Tuning a minibinder against an SH3b domain

The starting design is an 82-residue minibinder that lays its beta strands against an SH3b domain-containing protein from Rhizobiales bacterium UBA3134. Every structure and binding outcome here is predicted, not measured.

Target sequence: MPALAQQSVGASSKLPVPRFVSLRTDKVEVQRGPSKEHPLVWTFTRAGLPVEITAEFDNWRRIRDADGSEGWVSQGRLSKRRTGLVAPWEKAKTIDLMTRPGAGEVKARVESGVLVSLKTCDGVWCRITVNDVDGYMKQETLWGVYPGEKLPE

Starting binder: QAGIYQEIKVGGKDFIIMYDSPGLYAIWANGKIVAMVTYDPKTEKMKVKASNKKYKKFFKKNFKELKRVVKAHSKLVKKALQ

Computed backbone of the complex, before any changes:
């Protein structure tokens, strides 16, 4: 039952599963299974990309990226630091970065696919940082945070 | 997408077996993975890596029964992926 593989607590981490984390380094090898004995299937080359942990086994984490690709990574390659991708399901689109949640003026426009730091989220709006610019973006336009999820400062 | 899974019984206890990738299956109990199983349908060789000593002993004791279940599940997975 897929729902039984759903929300739980990781045996080693004691943290919720599933949950979002990010890549700690600019070289994160992804294995087909939870050990180095399993074939390498690809390597991430961008630090800070968000990934979703969907299962835990020993010191390994099953992850899903924004493209839906899945595999196992060593926990030491992951960071609790929260990040997001701006509307990665869109192509050649911009999303407004606002001066205030729910209101205010457009401070900047951010292209789809851009990596951002998530500072806080209230369940509808996240305060984010991109290229040293702070602002607010609708949570629904970010991959790296769940609908309704709150990230305290 | 929903994963390919099956409710199973081994050694009188209930588990869920879930397809992870070719030749690799996760055994779940109580919302946690308790063992990872590698199974090669050509050689019929199976390796079990349990999450702790309790499950290591359990699956060692019940190795033959688990193997029959994994083999059966691998056939179900093969049909599902056609």
């Amino acid at each position: 039952m897929p729902a039984l593989a759903q929300q739980s607590v990781g045996a080693s981490s004691k943290l919720p599963v599933p949950r979002f984390v990010s890549l700690r380094t600019d070289k994160v090898e992804v294995q087909r299974g939870p050990s180095k004995e399993h074939p390498l299937v690809w390597t991430f080359t961008r630090a800070g990309l968000p990934v979703e942990i969907t299962a835990e086994f020993d010191n390994w984490r099953r992850i899903r990226d924004a493209d839906g690709s899945e595999g196992w990574v060593s926990q030491g390659r992951l960071s609790k630091r929260r990040t997001g991708l701006v509307a990665p399901w869109e192509k050649a689109k911009t999303i407004d970065l606002m001066t205030r949640p729910g209101a205010g003026e457009v401070k900047a426009r951010v292209e789809s696919g851009v990596l951002v730091s998530l500072k806080t989220c209230d369940g509808v709006w996240c305060r984010i940082t991109v290229n040293d610019v702070d602002g607010y973006m609708k949570q629904e336009t970010l991959w790296g945070v769940y609908p309704g999820e709150k990230l305290p400062e | 997408q929903a994963g390919i899974y099956q409710e199973i019984k081994v050694g009188g206890k209930d588990f869920i077996i879930m397809y992870d990738s070719p030749g690799l299956y996760a055994i779940w109990a109580n919302g946690k993975i308790v063992a990872m199983v590698t199974y090669d349908p050509k050689t019929e060789k199976m390796k079990v890596k349990a999450s702790n000593k309790k499950y290591k002993k359990f699956f060692k004791k019940n190795f033959k029964e688990l193997k029959r279940v994994v083999k059966a599940h691998s056939k179900l997975v093969k049909k599902a992926l056609q």

The binder's M36 rests against the target's P34, F57 and W72, and its I33 and K49 also lean on F57. Binder D20 forms a salt bridge with target R62 and a hydrogen bond with W72, binder K49 pairs with target D58, and binder S21 hydrogen-bonds to the backbone of target R32. Each step makes substitutions in the parent sequence, meaning the best binder so far.

Step 1 is A to S at position 2, a loop site with no steady target contact. The variant is predicted to bind about as strongly as the parent sequence, which stays. The serine only grazes target E70.

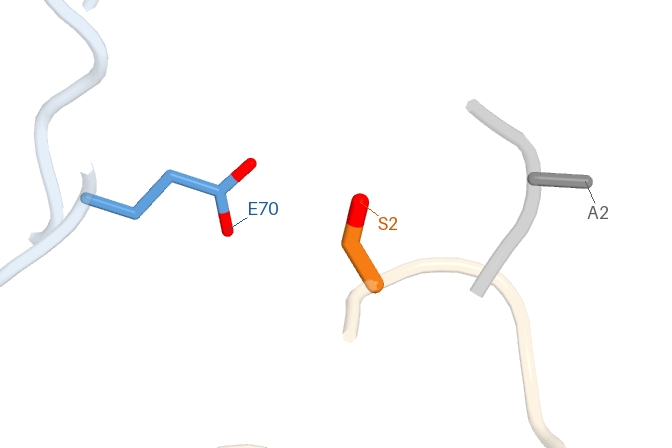
A to S at position 2 near target E70, with the old side chain gray, the new one orange and target residues blue. The close-ups each come from a single predicted structure, whose polar contacts are dashed; the text counts only contacts that most of the models share.

Step 2 is V to I at position 69, a helix residue off the interface. No effect on affinity is expected, and valine stays. Isoleucine makes no lasting target contact either.

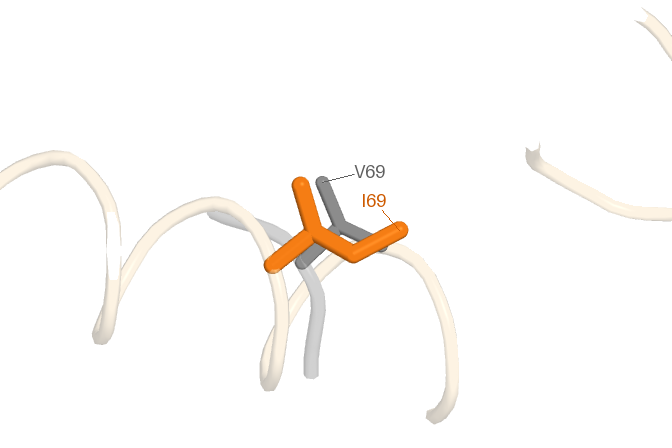
V to I at position 69, with no target residue close enough to show.

Step 3 combines S to Y at position 21, G to W at 31, M to L at 36 and A to T at 50. S21 and M36 make the contacts described above, while G31 skims target L4 and S8, and A50 skims F57. The set is predicted to weaken binding greatly and is dropped. The binder cannot be placed reliably, perhaps because three small residues grow while the central methionine changes shape.

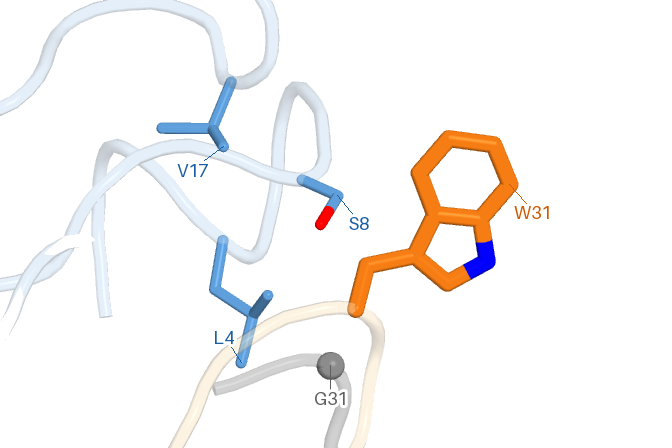
G to W at position 31, with target L4, S8 and V17.

Step 4 is M to V at position 36, changing only the residue that meets target P34, F57 and W72. Modelled binding is far weaker than in the parent sequence, so methionine stays. No dependable complex emerges. A short, branched valine probably cannot fill the space that flexible methionine occupies among those rings.

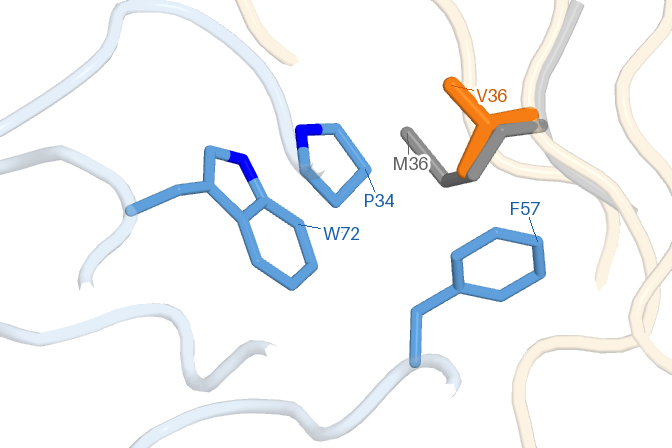
M to V at position 36, with target P34, F57 and W72.

Step 5 pairs K to I at position 32 with A to V at 35, residues that lightly touch target V9 and F57, respectively. The expected effect on affinity is detrimental, and neither is kept. The binder's placement becomes uncertain. Valine may crowd F57, but either substitution could be responsible.

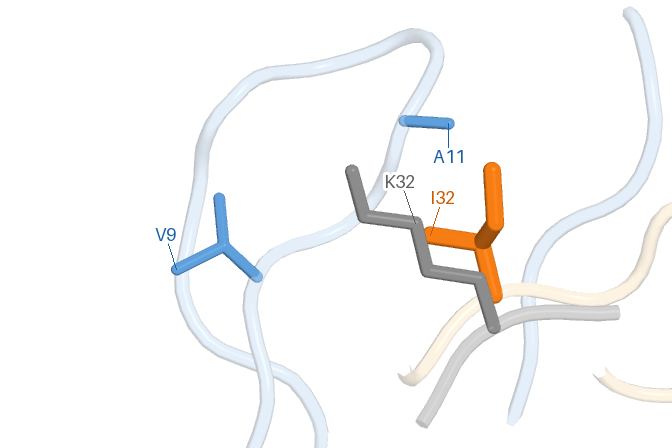
K to I at position 32, with target V9 and A11.

Step 6 makes P to E at position 22, A to V at 35, K to D at 49 and A to N at 50. The proline brushes target R32, both alanines brush F57, and the lysine lies along F57 and pairs with D58. Computation predicts much weaker binding, and the set is discarded. There is no trustworthy bound structure, though an aspartate facing target D58 would plausibly turn attraction into repulsion.

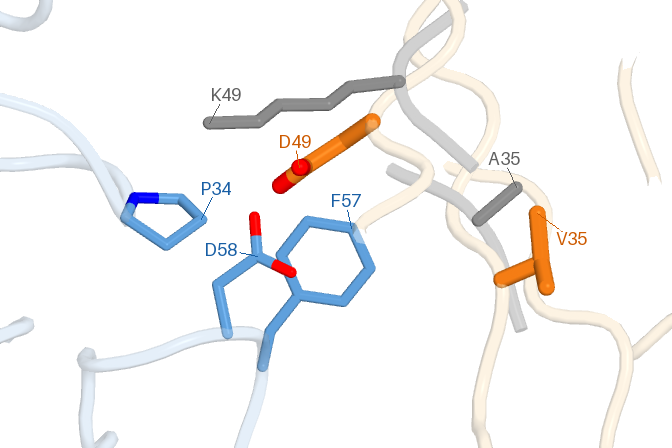
K to D at position 49 and A to V at 35, with target P34, F57 and D58.

Step 7 is K to R at position 32, where lysine just reaches target V9. Predicted binding is about as strong as in the parent sequence, which is retained. Arginine settles against target A11, but exchanging one long, positive side chain for another seems to matter little.

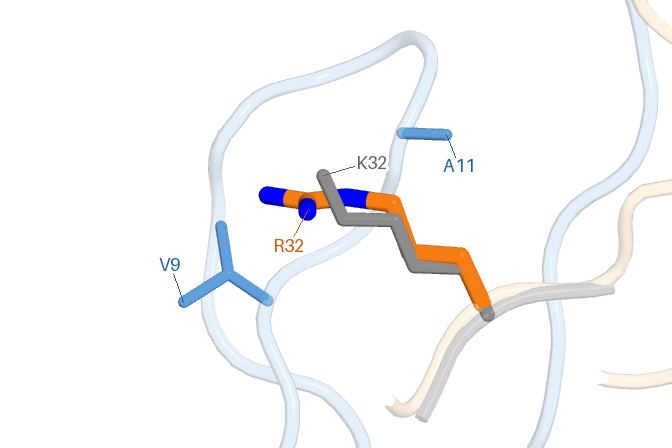
K to R at position 32, with target V9 and A11.

Step 8 brings Y to W at position 5, M to S at 18, M to L at 36 and A to R at 50. Y5 rests on target P2, M18 and A50 graze target A5 and F57, and M36 occupies the hydrophobic patch. The predicted effect on affinity is severely detrimental, so the set is rejected. No convincing placement remains. Losing M36 is a likely contributor given step 4, although leucine is never tested alone.

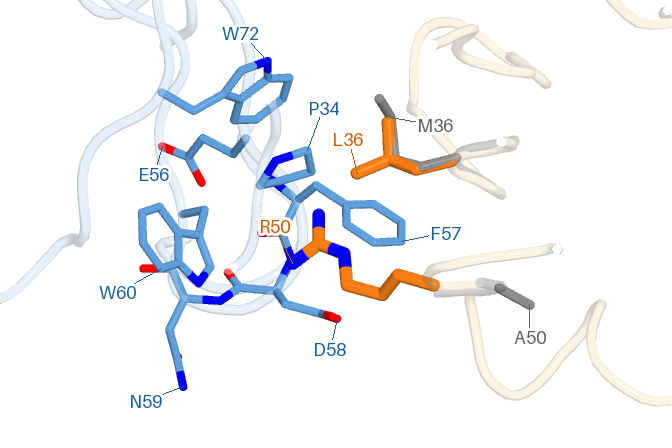
M to L at position 36 and A to R at 50, with target residues including P34, F57 and W72.

Step 9 is G to D at position 23 and T to D at 38. The glycine has no steady partner, and the threonine only brushes target H38. The pair is predicted to strengthen binding and enters the parent sequence. Binder D38 now hydrogen-bonds to target H38, while D23 stays free and S21 loses its packing against target R32. A carboxylate is a good acceptor for a histidine's ring NH, making D38 the likelier contributor, though the two are not separated.

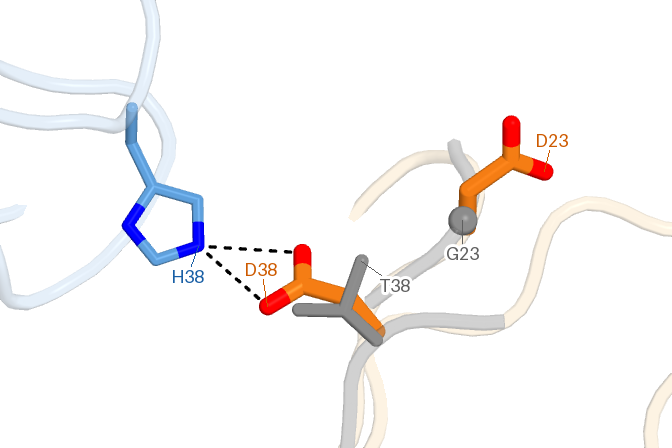
T to D at position 38 and G to D at 23, with target H38.

Step 10 is Q to M at position 1, the binder's unengaged tip. No change in affinity is expected, and the parent sequence stands. Methionine likewise finds no steady partner.

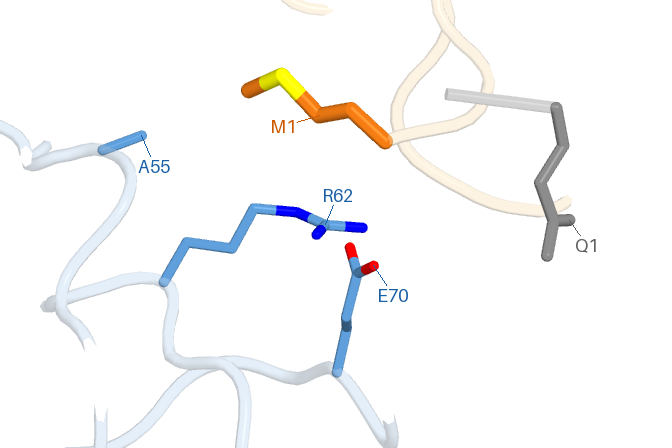
Q to M at position 1, with target A55, R62 and E70.

Step 11 is K to H at position 32, where lysine now rests against target A11. The computed effect on affinity is beneficial, and histidine is carried forward. It keeps the A11 contact, and binder S21 regains its packing against target R32. A compact ring may suit this small target residue better than long lysine or arginine, but the contacts do not clearly explain the gain.

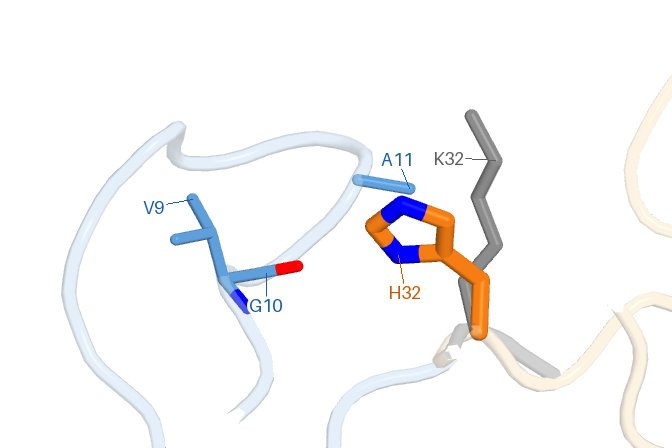
K to H at position 32, with target V9, G10 and A11.

Step 12 joins P to D at position 22 with L to M at 24. Both old residues skim target R32, and the leucine also skims G33, P34 and H38. Binding is predicted to weaken sharply, and both are dropped. The complex is too uncertain to interpret, though losing a rigid proline might loosen the loop next to binder D20 and S21.

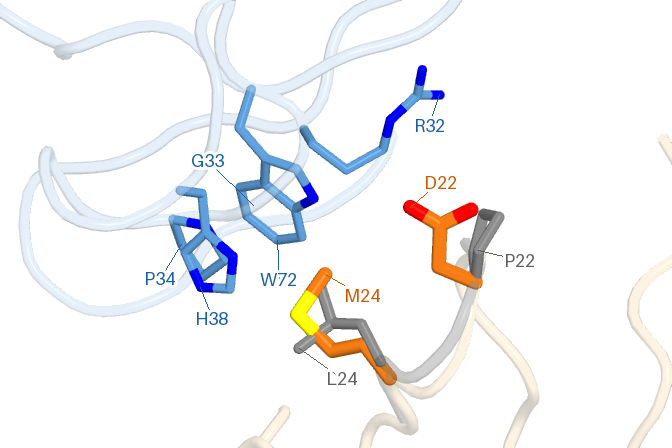
L to M at position 24 and P to D at 22, with target R32, G33, P34, H38 and W72.

Step 13 makes Y to R at position 5, D to E at 20, N to D at 30 and A to S at 35. Y5 lies against target M1 and P2, D20 holds R62 and W72, and N30 and A35 graze L4 and F57. Modelled binding is weaker than in the parent sequence, which stays. Binder E20 keeps the R62 salt bridge but loses the hydrogen bonds and packing, suggesting that side-chain length matters as well as charge. Binder positions 5, 16 and 18 also lose their hold on the target's N-terminus, so the cause may be shared.

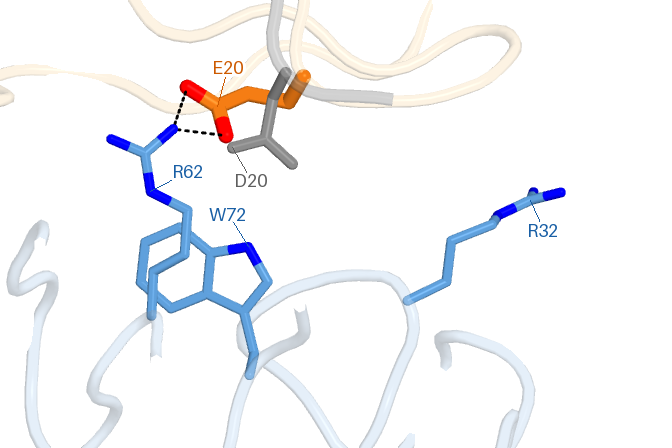
D to E at position 20, with target R32, R62 and W72.

Step 14 is A to W at position 50 and S to L at 51. Both sit at the edge of target F57, with the serine also near D58. The expected effect on affinity is strongly detrimental, and neither is kept. The binder has no reliable position, possibly because this corner lacks room for so much bulk.

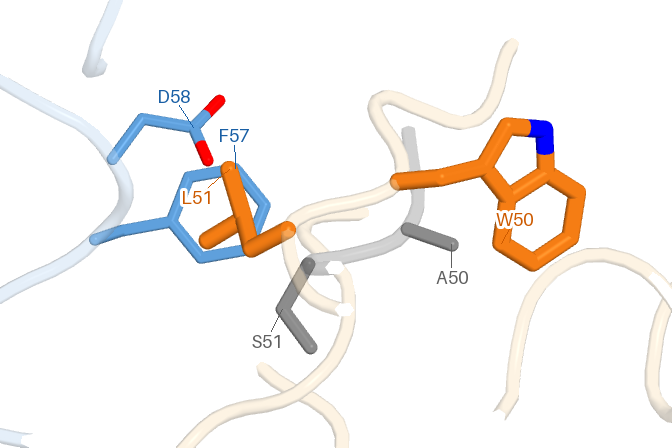
S to L at position 51 and A to W at 50, with target F57 and D58.

Step 15 combines Q to M at position 1 with V to A at 69, neither a steady contact site. Binding is predicted to remain about the same, and the parent sequence is unchanged. The methionine makes only glancing contact with target M1 and E70, apparently too little to matter.

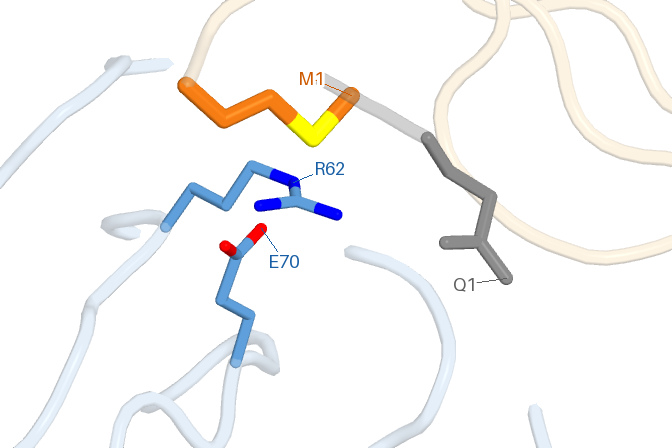
Q to M at position 1, with target R62 and E70.

Step 16 brings Q to M at position 1, A to R at 2, M to E at 18 and R to K at 68. Of the old residues, only M18 has a steady partner, target M1. Predicted binding is stronger than in the parent sequence, and all four are adopted. Binder R2 lies against target E70 and forms a salt bridge with it, while binder E18 pairs with target R62. These charge pairs probably outweigh the repulsion between R2 and nearby R62, though neither is tested alone. Positions 1 and 68 remain unengaged. Elsewhere, binder W28 gains contact with target A55, and I33 and M36 with W72, while I16 leaves target P2 and D20 loses its backbone hydrogen bond to R62.

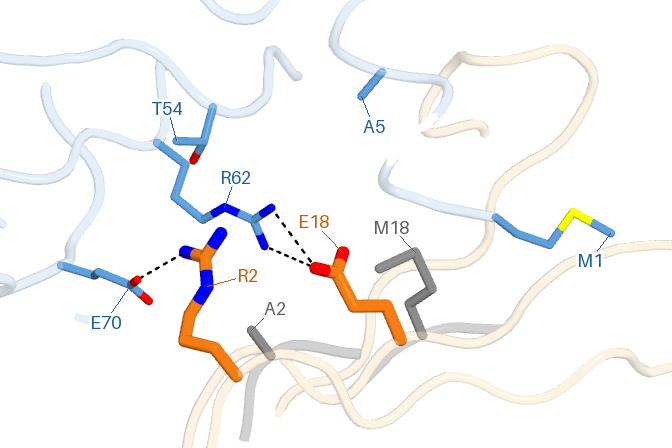
A to R at position 2 and M to E at 18, with target residues including M1, R62 and E70.

Step 17 makes Y to P at position 5, E to L at 18, W to E at 28 and D to E at 38. Y5 is now free of the target, while the others engage target R62, A55 and H38, respectively. The predicted effect on affinity is detrimental, so the set is discarded. Binder positions 18 and 28 lose their partners, E38 touches target H38 without the hydrogen bond, and R2 shifts from target E70 to A55. These losses presumably outweigh binder D20's renewed contacts with R62, and proline may also disturb its strand.

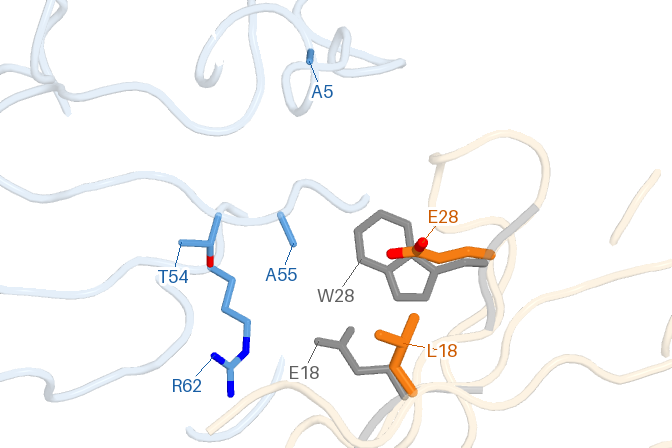
W to E at position 28 and E to L at 18, with target A5, T54, A55 and R62.

Step 18 is D to I at position 20 and S to I at 51. The aspartate bonds to target R62 and W72, and the serine brushes F57 and D58. The pair is predicted to weaken binding greatly and is dropped. Binder I51 gains contact with F57, but I20 only grazes target R32 and R62. Binder S21 loses its hydrogen bond, H32 leaves target A11 and M36 leaves W72. The likeliest cause is that isoleucine can make none of the aspartate's polar bonds.

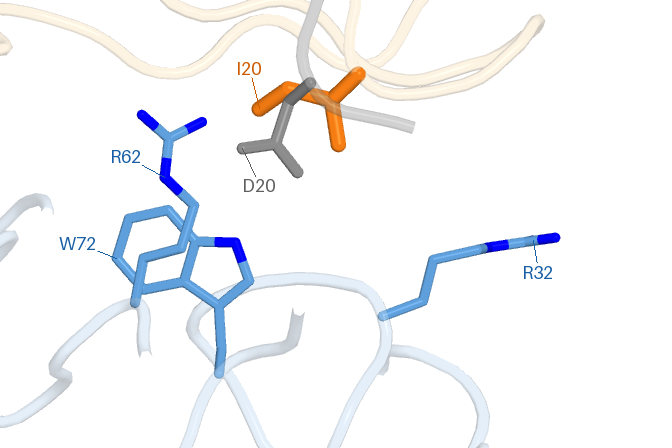
D to I at position 20, with target R32, R62 and W72.

Step 19 combines R to S at position 2, I to F at 16, K to L at 49 and S to R at 51. R2 pairs with target E70, I16 has no steady partner, K49 holds F57 and D58, and S51 skims both. Modelled binding is weaker than in the parent sequence, which stays. Binder F16 meets target P2 and L4, and L49 still covers F57, but R51 makes only faint contacts, and D20 and S21 lose packing. The salt bridges to target E70 and D58 are gone, and the new hydrophobic contact apparently cannot compensate.

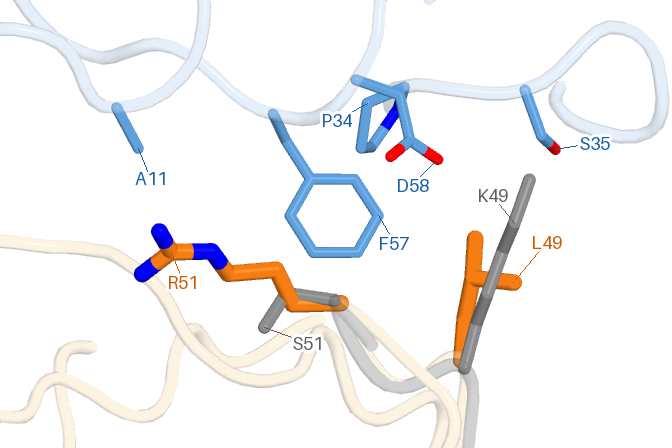
K to L at position 49 and S to R at 51, with target residues including A11, F57 and D58.

The best design is the one from step 16, which also carries the substitutions from steps 9 and 11. It is predicted to bind far better than the start, with a confidently modelled interface.

Final binder: MRGIYQEIKVGGKDFIIEYDSPDLYAIWANGHIVAMVDYDPKTEKMKVKASNKKYKKFFKKNFKELKKVVKAHSKLVKKALQ

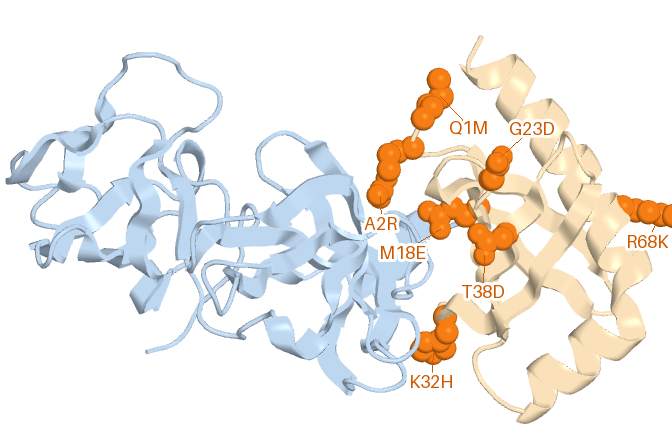
The final complex, with the target pale blue, the binder pale orange and side chains that differ from the start as orange spheres.

Against this target, the predictions favor a hydrophobic center surrounded by well-matched polar partners. At the center, they favor a flexible methionine at binder position 36 against target P34, F57 and W72, supported by I33, with W28 on target A55. Around it, they favor a short aspartate at 20 for target R62 and W72, serine at 21 for the R32 backbone, and lysine at 49 for F57 and D58. Histidine at 32, which finishes against target A11 and hydrogen-bonded to the V9 backbone, is favored on its own. Aspartate at 38 for target H38, glutamate at 18 for R62 and arginine at 2 for E70 are favored as parts of combinations.

The predictions argue most directly against putting a short, branched valine in place of binder M36. With less certainty, since these substitutions come in groups, they also argue against giving up salt bridges, lengthening the aspartates at 20 and 38, enlarging the small residues at 35, 50 and 51, or disturbing P22 and L24. The substitutions tried at positions 1 and 69 are predicted to make little difference.